Engineer: The target is a calcium-binding protein from Gammaproteobacteria, possibly a single domain of it: MLTQFQIKKLTKIFNCYDFDNSGFLEKYDFTRRSERRYEIAGWDPNSAQAKELESLNMQHWEAFSHYADSNSDGKITLKEWLAVFDSQISGKPVAFDSFPLHLQHFFEAILKSLDADGSGDYSYFEYAQLLKNFGTYDDATVKSLFDKMDINGDGEFSLDEMKHAFAEFYMSDDLNAPGNLVFGPLE

The starting binder is a nanobody: QVQLQESGGGLVQAGGSLRLSCAASAAVSSAYYVGWYRQAPGKERAAAAAAFGGDPLYAADSVKGRFTISRDNAKNTVYLQMNSLKPEDTAVYYCAARWDRRTRKYYWGQGTQVTVSS

This is the structural model for those sequences.
Amino acid sequence: MLTQFQIKKLTKIFNCYDFDNSGFLEKYDFTRRSERRYEIAGWDPNSAQAKELESLNMQHWEAFSHYADSNSDGKITLKEWLAVFDSQISGKPVAFDSFPLHLQHFFEAILKSLDADGSGDYSYFEYAQLLKNFGTYDDATVKSLFDKMDINGDGEFSLDEMKHAFAEFYMSDDLNAPGNLVFGPLE
Amino acid sequence: QVQLQESGGGLVQAGGSLRLSCAASAAVSSAYYVGWYRQAPGKERAAAAAAFGGDPLYAADSVKGRFTISRDNAKNTVYLQMNSLKPEDTAVYYCAARWDRRTRKYYWGQGTQVTVSS
């Protein structure tokens, strides 16, 4: 059973998907996430990279809606959203491999889109680019969040560290987990 | 159908400035996404600068601090101000915009050539 803190974090993601504030998620809310990502990355929407990201996001939508959309009307409520995560991640280790495969593939595509030079390193700049998907934040806020996540103070995250931060956000009940800040402040 | 038409391209010496214009047949005040893309010879097209809802969303590393996107709602025109131009800025520049948040429709201009001589 999800805790109040897990519900708070998963509700933040629901609200980020629900960009038109309809109170439910539809296919378009998922496609808009990939469009936002490649617009922030500066990719041509007709490029192979943008089309691949869209394809992986559509596989994510199709897989999620299969479990969540009980009446097959193409709409997912917050309650259905939370129920899918409660059924799929409760009791599993806080780890990237605990995600369903469609989410793993989509998150890997997101992380690849942030790593333009293929280095596998994610610095303040890449974190700031990621946060643009979730809201408008001033530089002081972004830096404060980054510094709190960068426990070792080396100014960079590896791909594996970013994957773990995604897992901490979705799955951890630890109020002090650094990954709680990976998608911006918890308001 | 919305039409976009770029103008203001041309030949300019390195260090110079140029302002590109993109005239729209629909109200630019209603466009929630505007982008200026460029395609250099032998390269894939990519965004140089873009704005979402009037706020800057993106600027390529190679143009940061030199290119500014703006709009004039009364003239239904979007601008790209390009300063401190370099030979590597030579490209065909396209404006792109979106008006309907629920469709995936990008409207594109036909492009304008910018050539920066050394």
């Amino acid at each position: 059973m999800l805790t109040q803190f897990q519900i708070k974090k998963l509700t933040k993601i629901f609200n980020c998907y629900d960009f038109d504030n309809s109170g439910f998620l539809e296919k378009y809310d998922f496609t808009r996430r990939s469009e936002r990502r490649y617009e922030i990355a500066g990719w041509d929407p007709n490029s192979a990279q943008a089309k691949e990201l869209e394809s992986l996001n559509m596989q994510h939508w199709e897989a999620f809606s299969h479990y969540a959309d009980s009446n097959s009307d193409g709409k997912i409520t917050l309650k259905e959203w939370l129920a899918v995560f409660d059924s799929q991640i409760s009791g599993k280790p806080v780890a990237f491999d605990s995600f369903p495969l469609h989410l793993q593939h989509f998150f890997e595509a997101i992380l690849k889109s942030l790593d333009a030079d293929g280095s596998g390193d994610y610095s303040y700049f890449e974190y700031a680019q990621l946060l643009k998907n979730f809201g408008t934040y001033d530089d002081a806020t972004v830096k404060s969040l980054f510094d709190k996540m960068d426990i070792n103070g080396d100014g960079e995250f590896s791909l594996d560290e970013m994957k773990h931060a995604f897992a901490e956000f979705y799955m951890s009940d630890d109020l002090n987990a650094p990954g709680n800040l990976v998608f911006g402040p918890l308001e | 159908q919305v039409q976009l038409q770029e103008s203001g391209g041309g030949l300019v010496q390195a260090g110079g400035s140029l302002r590109l214009s993109c005239a729209a047949s629909a109200a630019v005040s209603s466009a929630y996404y505007v982008g200026w893309y460029r395609q250099a010879p032998g390269k894939e097209r990519a965004a140089a600068a873009a704005a979402f809802g009037g706020d800057p969303l993106y600027a390529a590393d190679s143009v940061k601090g030199r290119f500014t996107i703006s709009r004039d709602n009364a003239k239904n025109t979007v601008y790209l101000q390009m300063n401190s131009l370099k030979p590597e800025d030579t490209a065909v520049y396209y404006c792109a915009a979106r008006w309907d948040r629920r469709t995936r429709k990008y409207y594109w201009g036909q492009g304008t050539q910018v050539t920066v001589s050394s």

Where does it sit?

Analyst: Against helical target residues including Y28, R32, E35, R36, E39 and I40, and the loop from G42 to P45. The binder's CDR3 brings arginines to the acidic side chains, CDR2 lies near I40, and the framework meets the loop, where binder A47 hydrogen-bonds to G42 and binder R45 pairs with D44. Numbering is sequential along each chain, with no antibody scheme. All structures and effects here are computed, and none is confirmed by experiment. Each trial is compared with the reference, the best design up to that point.

Engineer: What does Y33→W + Y106→D do, in CDR1 and CDR3?

Analyst: The predicted effect is strongly negative, and no reliable complex emerges. In the reference, both tyrosines lie against target E39, with Y106 also hydrogen-bonding to it and touching P45. Aspartate could repel E39 and tryptophan could crowd it, but this trial cannot separate those possibilities.

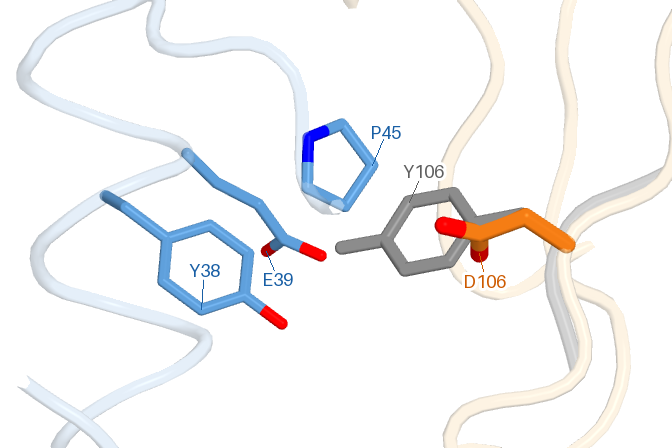
Y106→D laid onto the earlier design's pose near target Y38, E39 and P45, with the old side chain gray, the new one orange and target residues blue. Here and below, any dashes link polar atoms that lie close in one sampled model; the text follows the consensus of the predictions, so the two can differ.

Engineer: And R102→E + Y106→M, both in CDR3?

Analyst: Predicted binding is greatly reduced, and the binder's placement is uncertain. Its R102 forms salt bridges with target D20 and E26, so glutamate would put like charges together. Methionine also lacks the hydroxyl that Y106 offers target E39. Either could contribute.

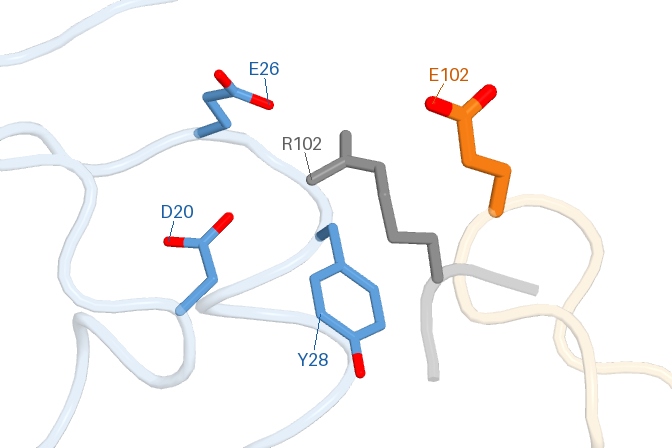
R102→E with target D20, E26 and Y28.

Engineer: What about R98→F alone?

Analyst: It is expected to hurt badly, leaving no dependable binding geometry. This CDR3 arginine bridges to target E35 and E39, which phenylalanine cannot do. That pairing seems to outweigh any repulsion from the target's nearby R32.

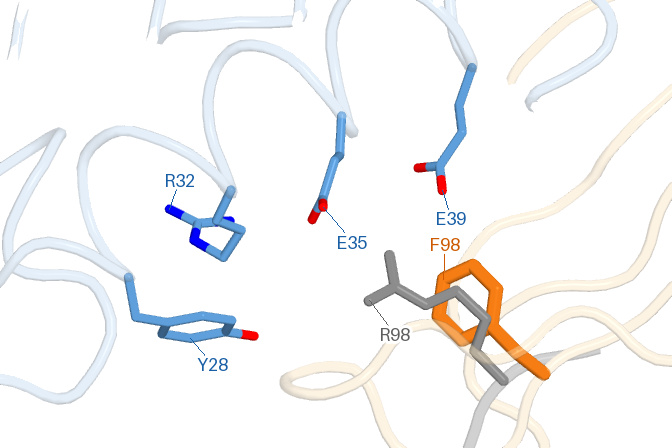
R98→F with target Y28, R32, E35 and E39.

Engineer: How does R102→S fare?

Analyst: It comes out behind in the prediction. Serine gives up the salt bridges to target D20 and E26 and only grazes Y28, which arginine rests against. This position probably benefits from both length and positive charge.

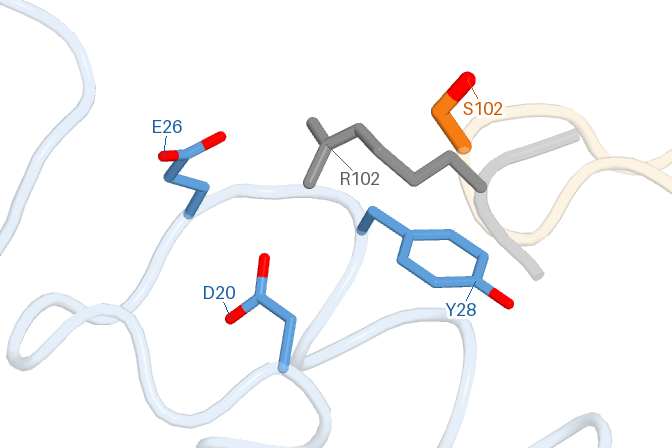
R102→S with target D20, E26 and Y28.

Engineer: What happens with R101→F + T103→S, also in CDR3?

Analyst: The pair is predicted to boost binding and becomes the reference. Binder R101 has a backbone hydrogen bond to target Y28, whereas F101 lies against target R32. Replacing a positive charge with a ring beside that arginine is a plausible gain. Position 103 has no lasting target contact either way, though its share cannot be separated out.

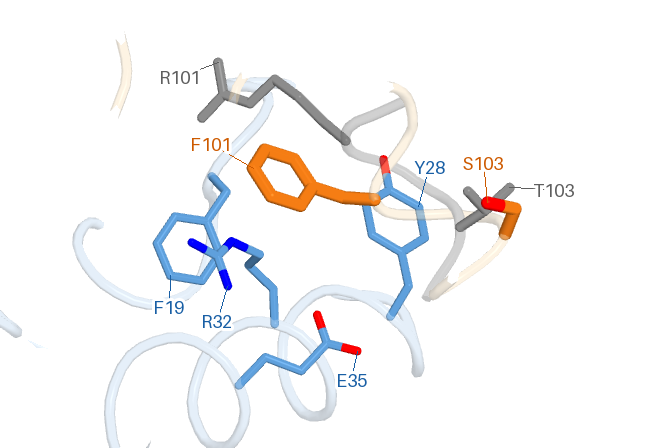
R101→F + T103→S with target F19, Y28, R32 and E35.

Engineer: What does Y58→F do in CDR2?

Analyst: Predicted binding is essentially unchanged. Either ring covers target A41 and G42, suggesting the hydroxyl adds little. Binder Y32 gains contact with target R32 without a clear benefit, and the reference keeps Y58.

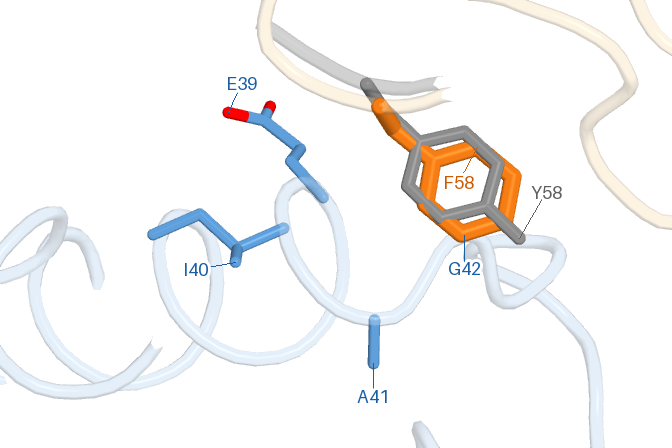
Y58→F with target E39, I40, A41 and G42.

Engineer: And K105→L in CDR3?

Analyst: The predicted effect is neutral, so K105 stays. Neither side chain consistently reaches the target, which probably explains why the charge matters so little.

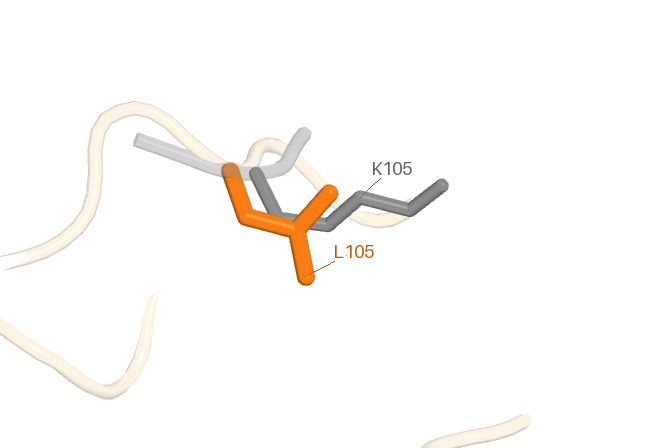
K105→L, with no target residue close enough to draw.

Engineer: What about Y33→F?

Analyst: It comes out about level in the prediction and is not adopted. Phenylalanine sits against target E39 as tyrosine does, so this hydroxyl also looks dispensable.

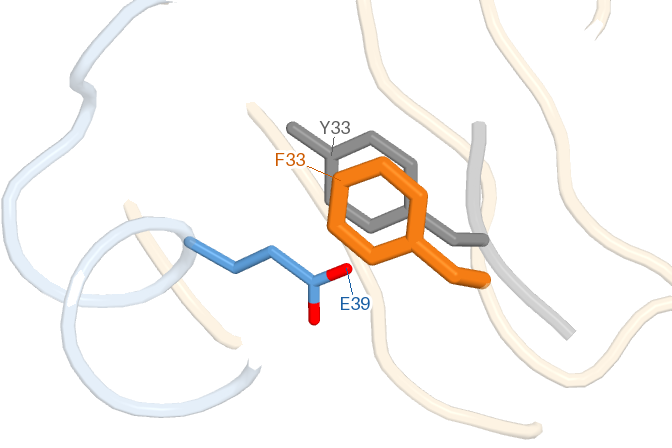
Y33→F with target E39.

Engineer: And Y33→M?

Analyst: This edit is expected to hurt. Methionine fails to hold contact with target E39. Binder L57 also loses E39 and binder Y37 loses target P45, although binder F52 and D61 pick up target E39 and F125 respectively. Together with the phenylalanine result, this suggests that a six-membered aromatic ring suits position 33.

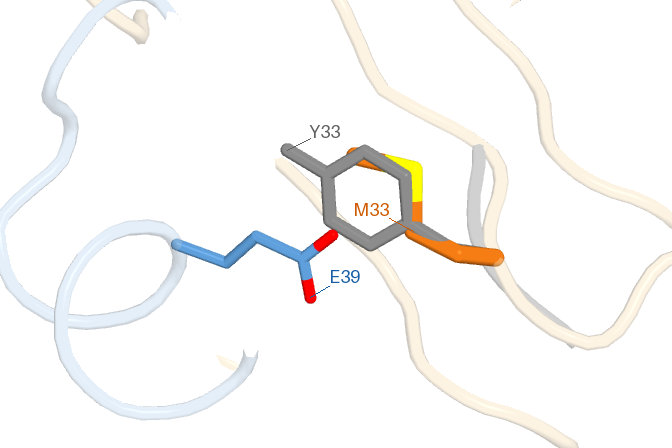
Y33→M with target E39.

Engineer: What comes of F52→P + R102→P, in CDR2 and CDR3?

Analyst: Predicted binding is reduced. Position 52 only brushes the target before and after. Proline at 102 loses this reference's salt bridge to target E26 and its hydrogen bond and packing with Y28. Nearby contacts shift too, with binder F101 leaving target R32. The loss at 102 fits the serine result, but either proline could also distort its loop.

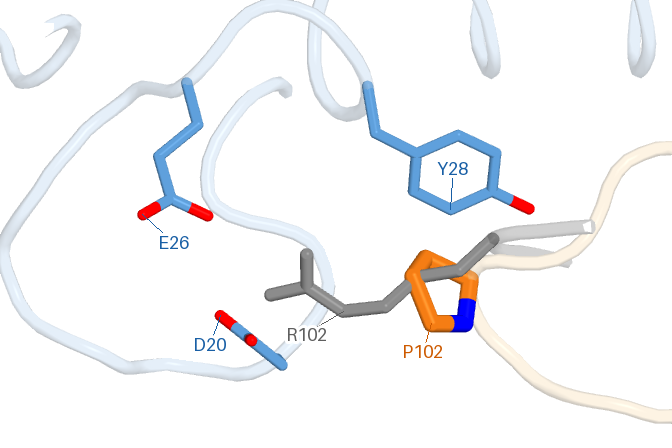
R102→P with target D20, E26 and Y28.

Engineer: How about L57→D + R102→W?

Analyst: They come out far behind in the prediction, with no trustworthy arrangement of the complex. L57 in CDR2 lies against target E39 and I40, an unpromising place for a negative charge. Tryptophan cannot replace the salt bridge from R102 to target E26. The blame cannot be divided.

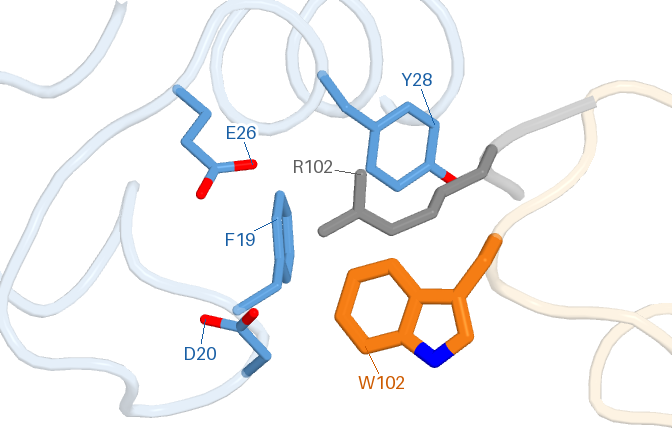
R102→W with target F19, D20, E26 and Y28.

Engineer: What does F52→L + R104→S give?

Analyst: There is no clear change in predicted binding, and the reference stands. L52 meets target R36 more fully than F52 does. In CDR3, S104 hydrogen-bonds to target E35, replacing arginine's salt bridges to E35 and E54 and its contact with T31. Binder F101 loses target R32, and Y106 loses its packing against E39. Gains and losses may cancel.

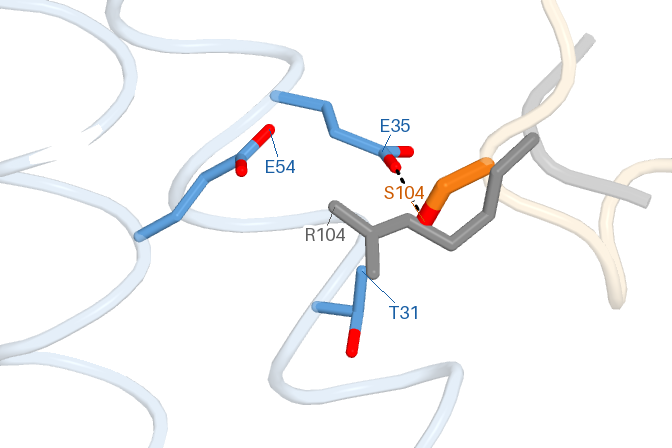
R104→S with target T31, E35 and E54.

Engineer: And L57→F + R104→K?

Analyst: This pair is predicted to diminish binding sharply. F57 keeps leucine's contacts with target E39 and I40 and its backbone hydrogen bond to K132, and now leans on K132 too. K104 still pairs with target E54, but loses E35 and T31 and sits near the like-charged K51. Binder F101 also leaves target R32. Repulsion or added bulk might matter, but neither edit is isolated.

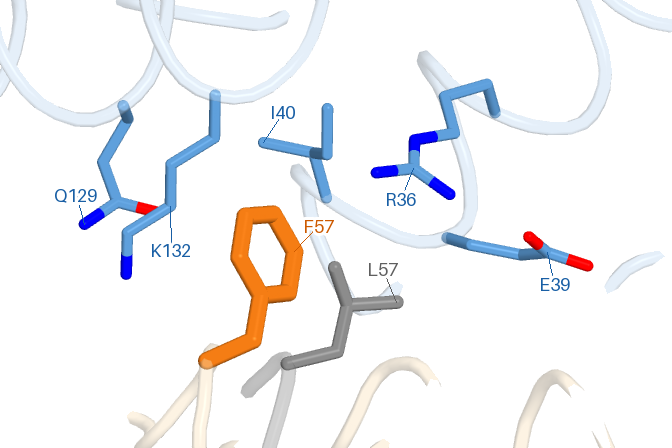
L57→F with target R36, E39, I40, Q129 and K132.

Engineer: What about L57→I + F101→L?

Analyst: Predicted binding is improved, and both edits enter the reference. I57 retains target I40 and the backbone bond to K132 but releases E39, while binder F52 settles against E39 and I40. L101 touches target Y28 as well as R32, although binder R102 loses its hydrogen bond to Y28. The branched side chains may fit these surfaces better, with the credit belonging to the pair.

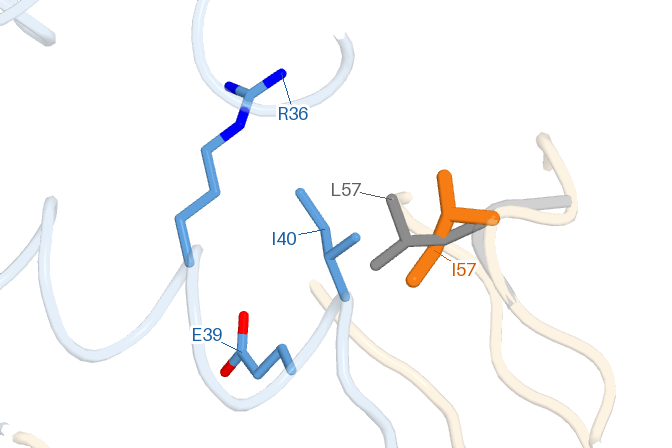
L57→I with target R36, E39 and I40.

Engineer: How does F52→Q + R104→Y turn out?

Analyst: It is expected to hurt a great deal. Q52 hydrogen-bonds to target R36 and E39 but gives up the ring's packing against E39 and I40. Y104 hydrogen-bonds to target T31 and forfeits the links to E35 and E54. Lost nonpolar cover on I40, or an unpartnered E35, may outweigh the new hydrogen bonds.

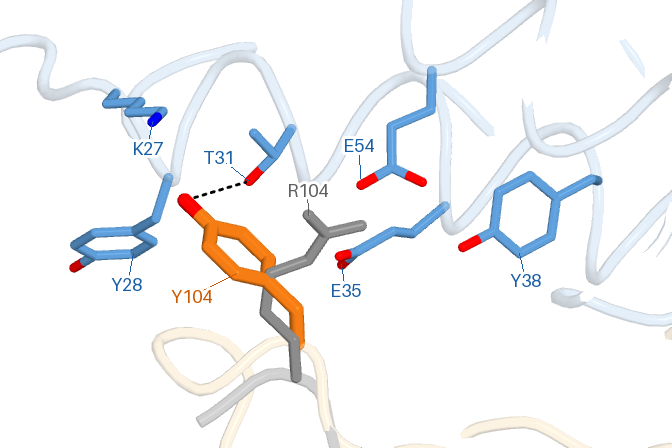
R104→Y with target Y28, T31, E35, Y38 and E54.

Engineer: And Y33→N + Y106→I?

Analyst: The predicted effect is severely negative, and the binder finds no convincing position. The edits remove the ring at 33 that rests on target E39, along with Y106's hydrogen bond to E39 and its contact with P45. This fits a need for aromatic residues here, without showing which loss costs more.

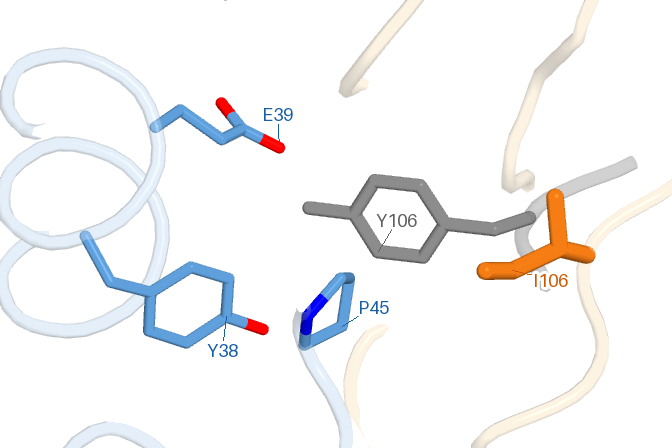
Y106→I with target Y38, E39 and P45.

Engineer: What does Y58→F do on the present reference?

Analyst: Predicted binding again holds steady. The ring still lies over target A41 and G42, with or without its hydroxyl, and Y58 remains.

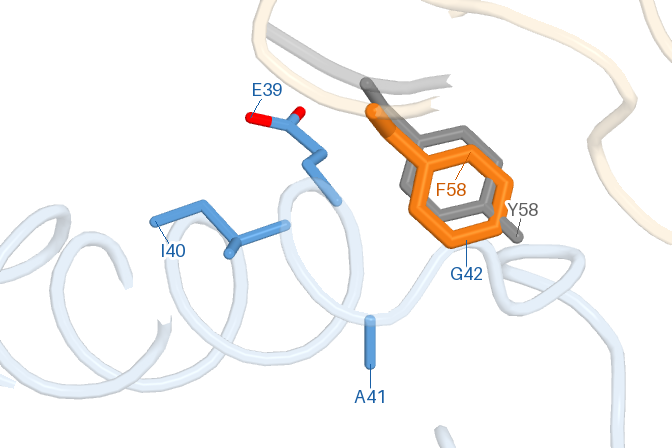
Y58→F with target E39, I40, A41 and G42.

Engineer: And R104→S by itself?

Analyst: It comes out ahead in the prediction and becomes the reference. Serine trades target T31 and the salt bridges to E35 and E54 for a hydrogen bond to E35, while binder L101 gains target F19. A small side chain may let CDR3 settle while still serving E35. The earlier neutral result includes F52→L and different residues at 57 and 101, so the benefit may depend on context.

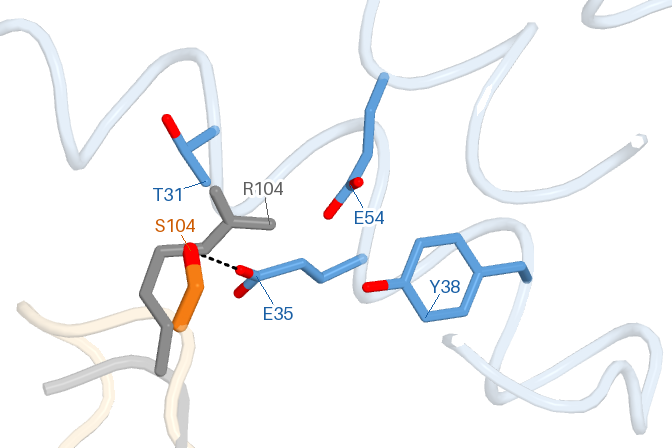
R104→S with target T31, E35, Y38 and E54.

Engineer: Which design is best overall?

Analyst: The one carrying L57→I + R101→L + T103→S + R104→S. It comes out far ahead of the start in the prediction, with a confidently modelled interface. Its sequence is: QVQLQESGGGLVQAGGSLRLSCAASAAVSSAYYVGWYRQAPGKERAAAAAAFGGDPIYAADSVKGRFTISRDNAKNTVYLQMNSLKPEDTAVYYCAARWDLRSSKYYWGQGTQVTVSS

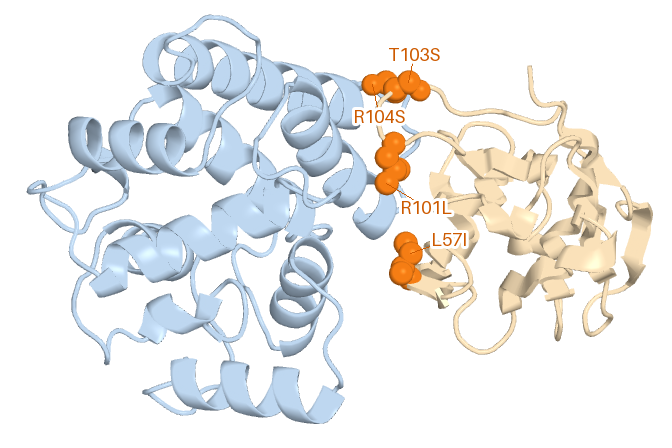
The final complex, with the target pale blue, the binder pale orange and side chains that differ from the start as orange spheres.

Engineer: So what does this target want from a binder?

Analyst: The predictions favor positive charge at particular places: binder R98 against target E35 and E39, and R102 near target D20 and E26. Elsewhere in CDR3, they favor leucine at 101 beside target F19 and R32, and a small hydrogen-bonding serine at 104 by E35.

Around target E39, they favor tyrosine or phenylalanine at binder 33 and keeping Y106, though 106 is only ever changed alongside another position. In CDR2, F52 and I57 cover target I40, and either tyrosine or phenylalanine at 58 covers A41 and G42. Binder Y37, R45, A47 and W108 hold the target's G42 to P45 loop in the model, but no edit tests them.

The predictions argue against removing R98 or R102, or losing the ring at 33. On weaker evidence from paired edits, they also disfavor acidic residues at 57, 102 and 106, glutamine at 52, phenylalanine at 57, and lysine or tyrosine at 104.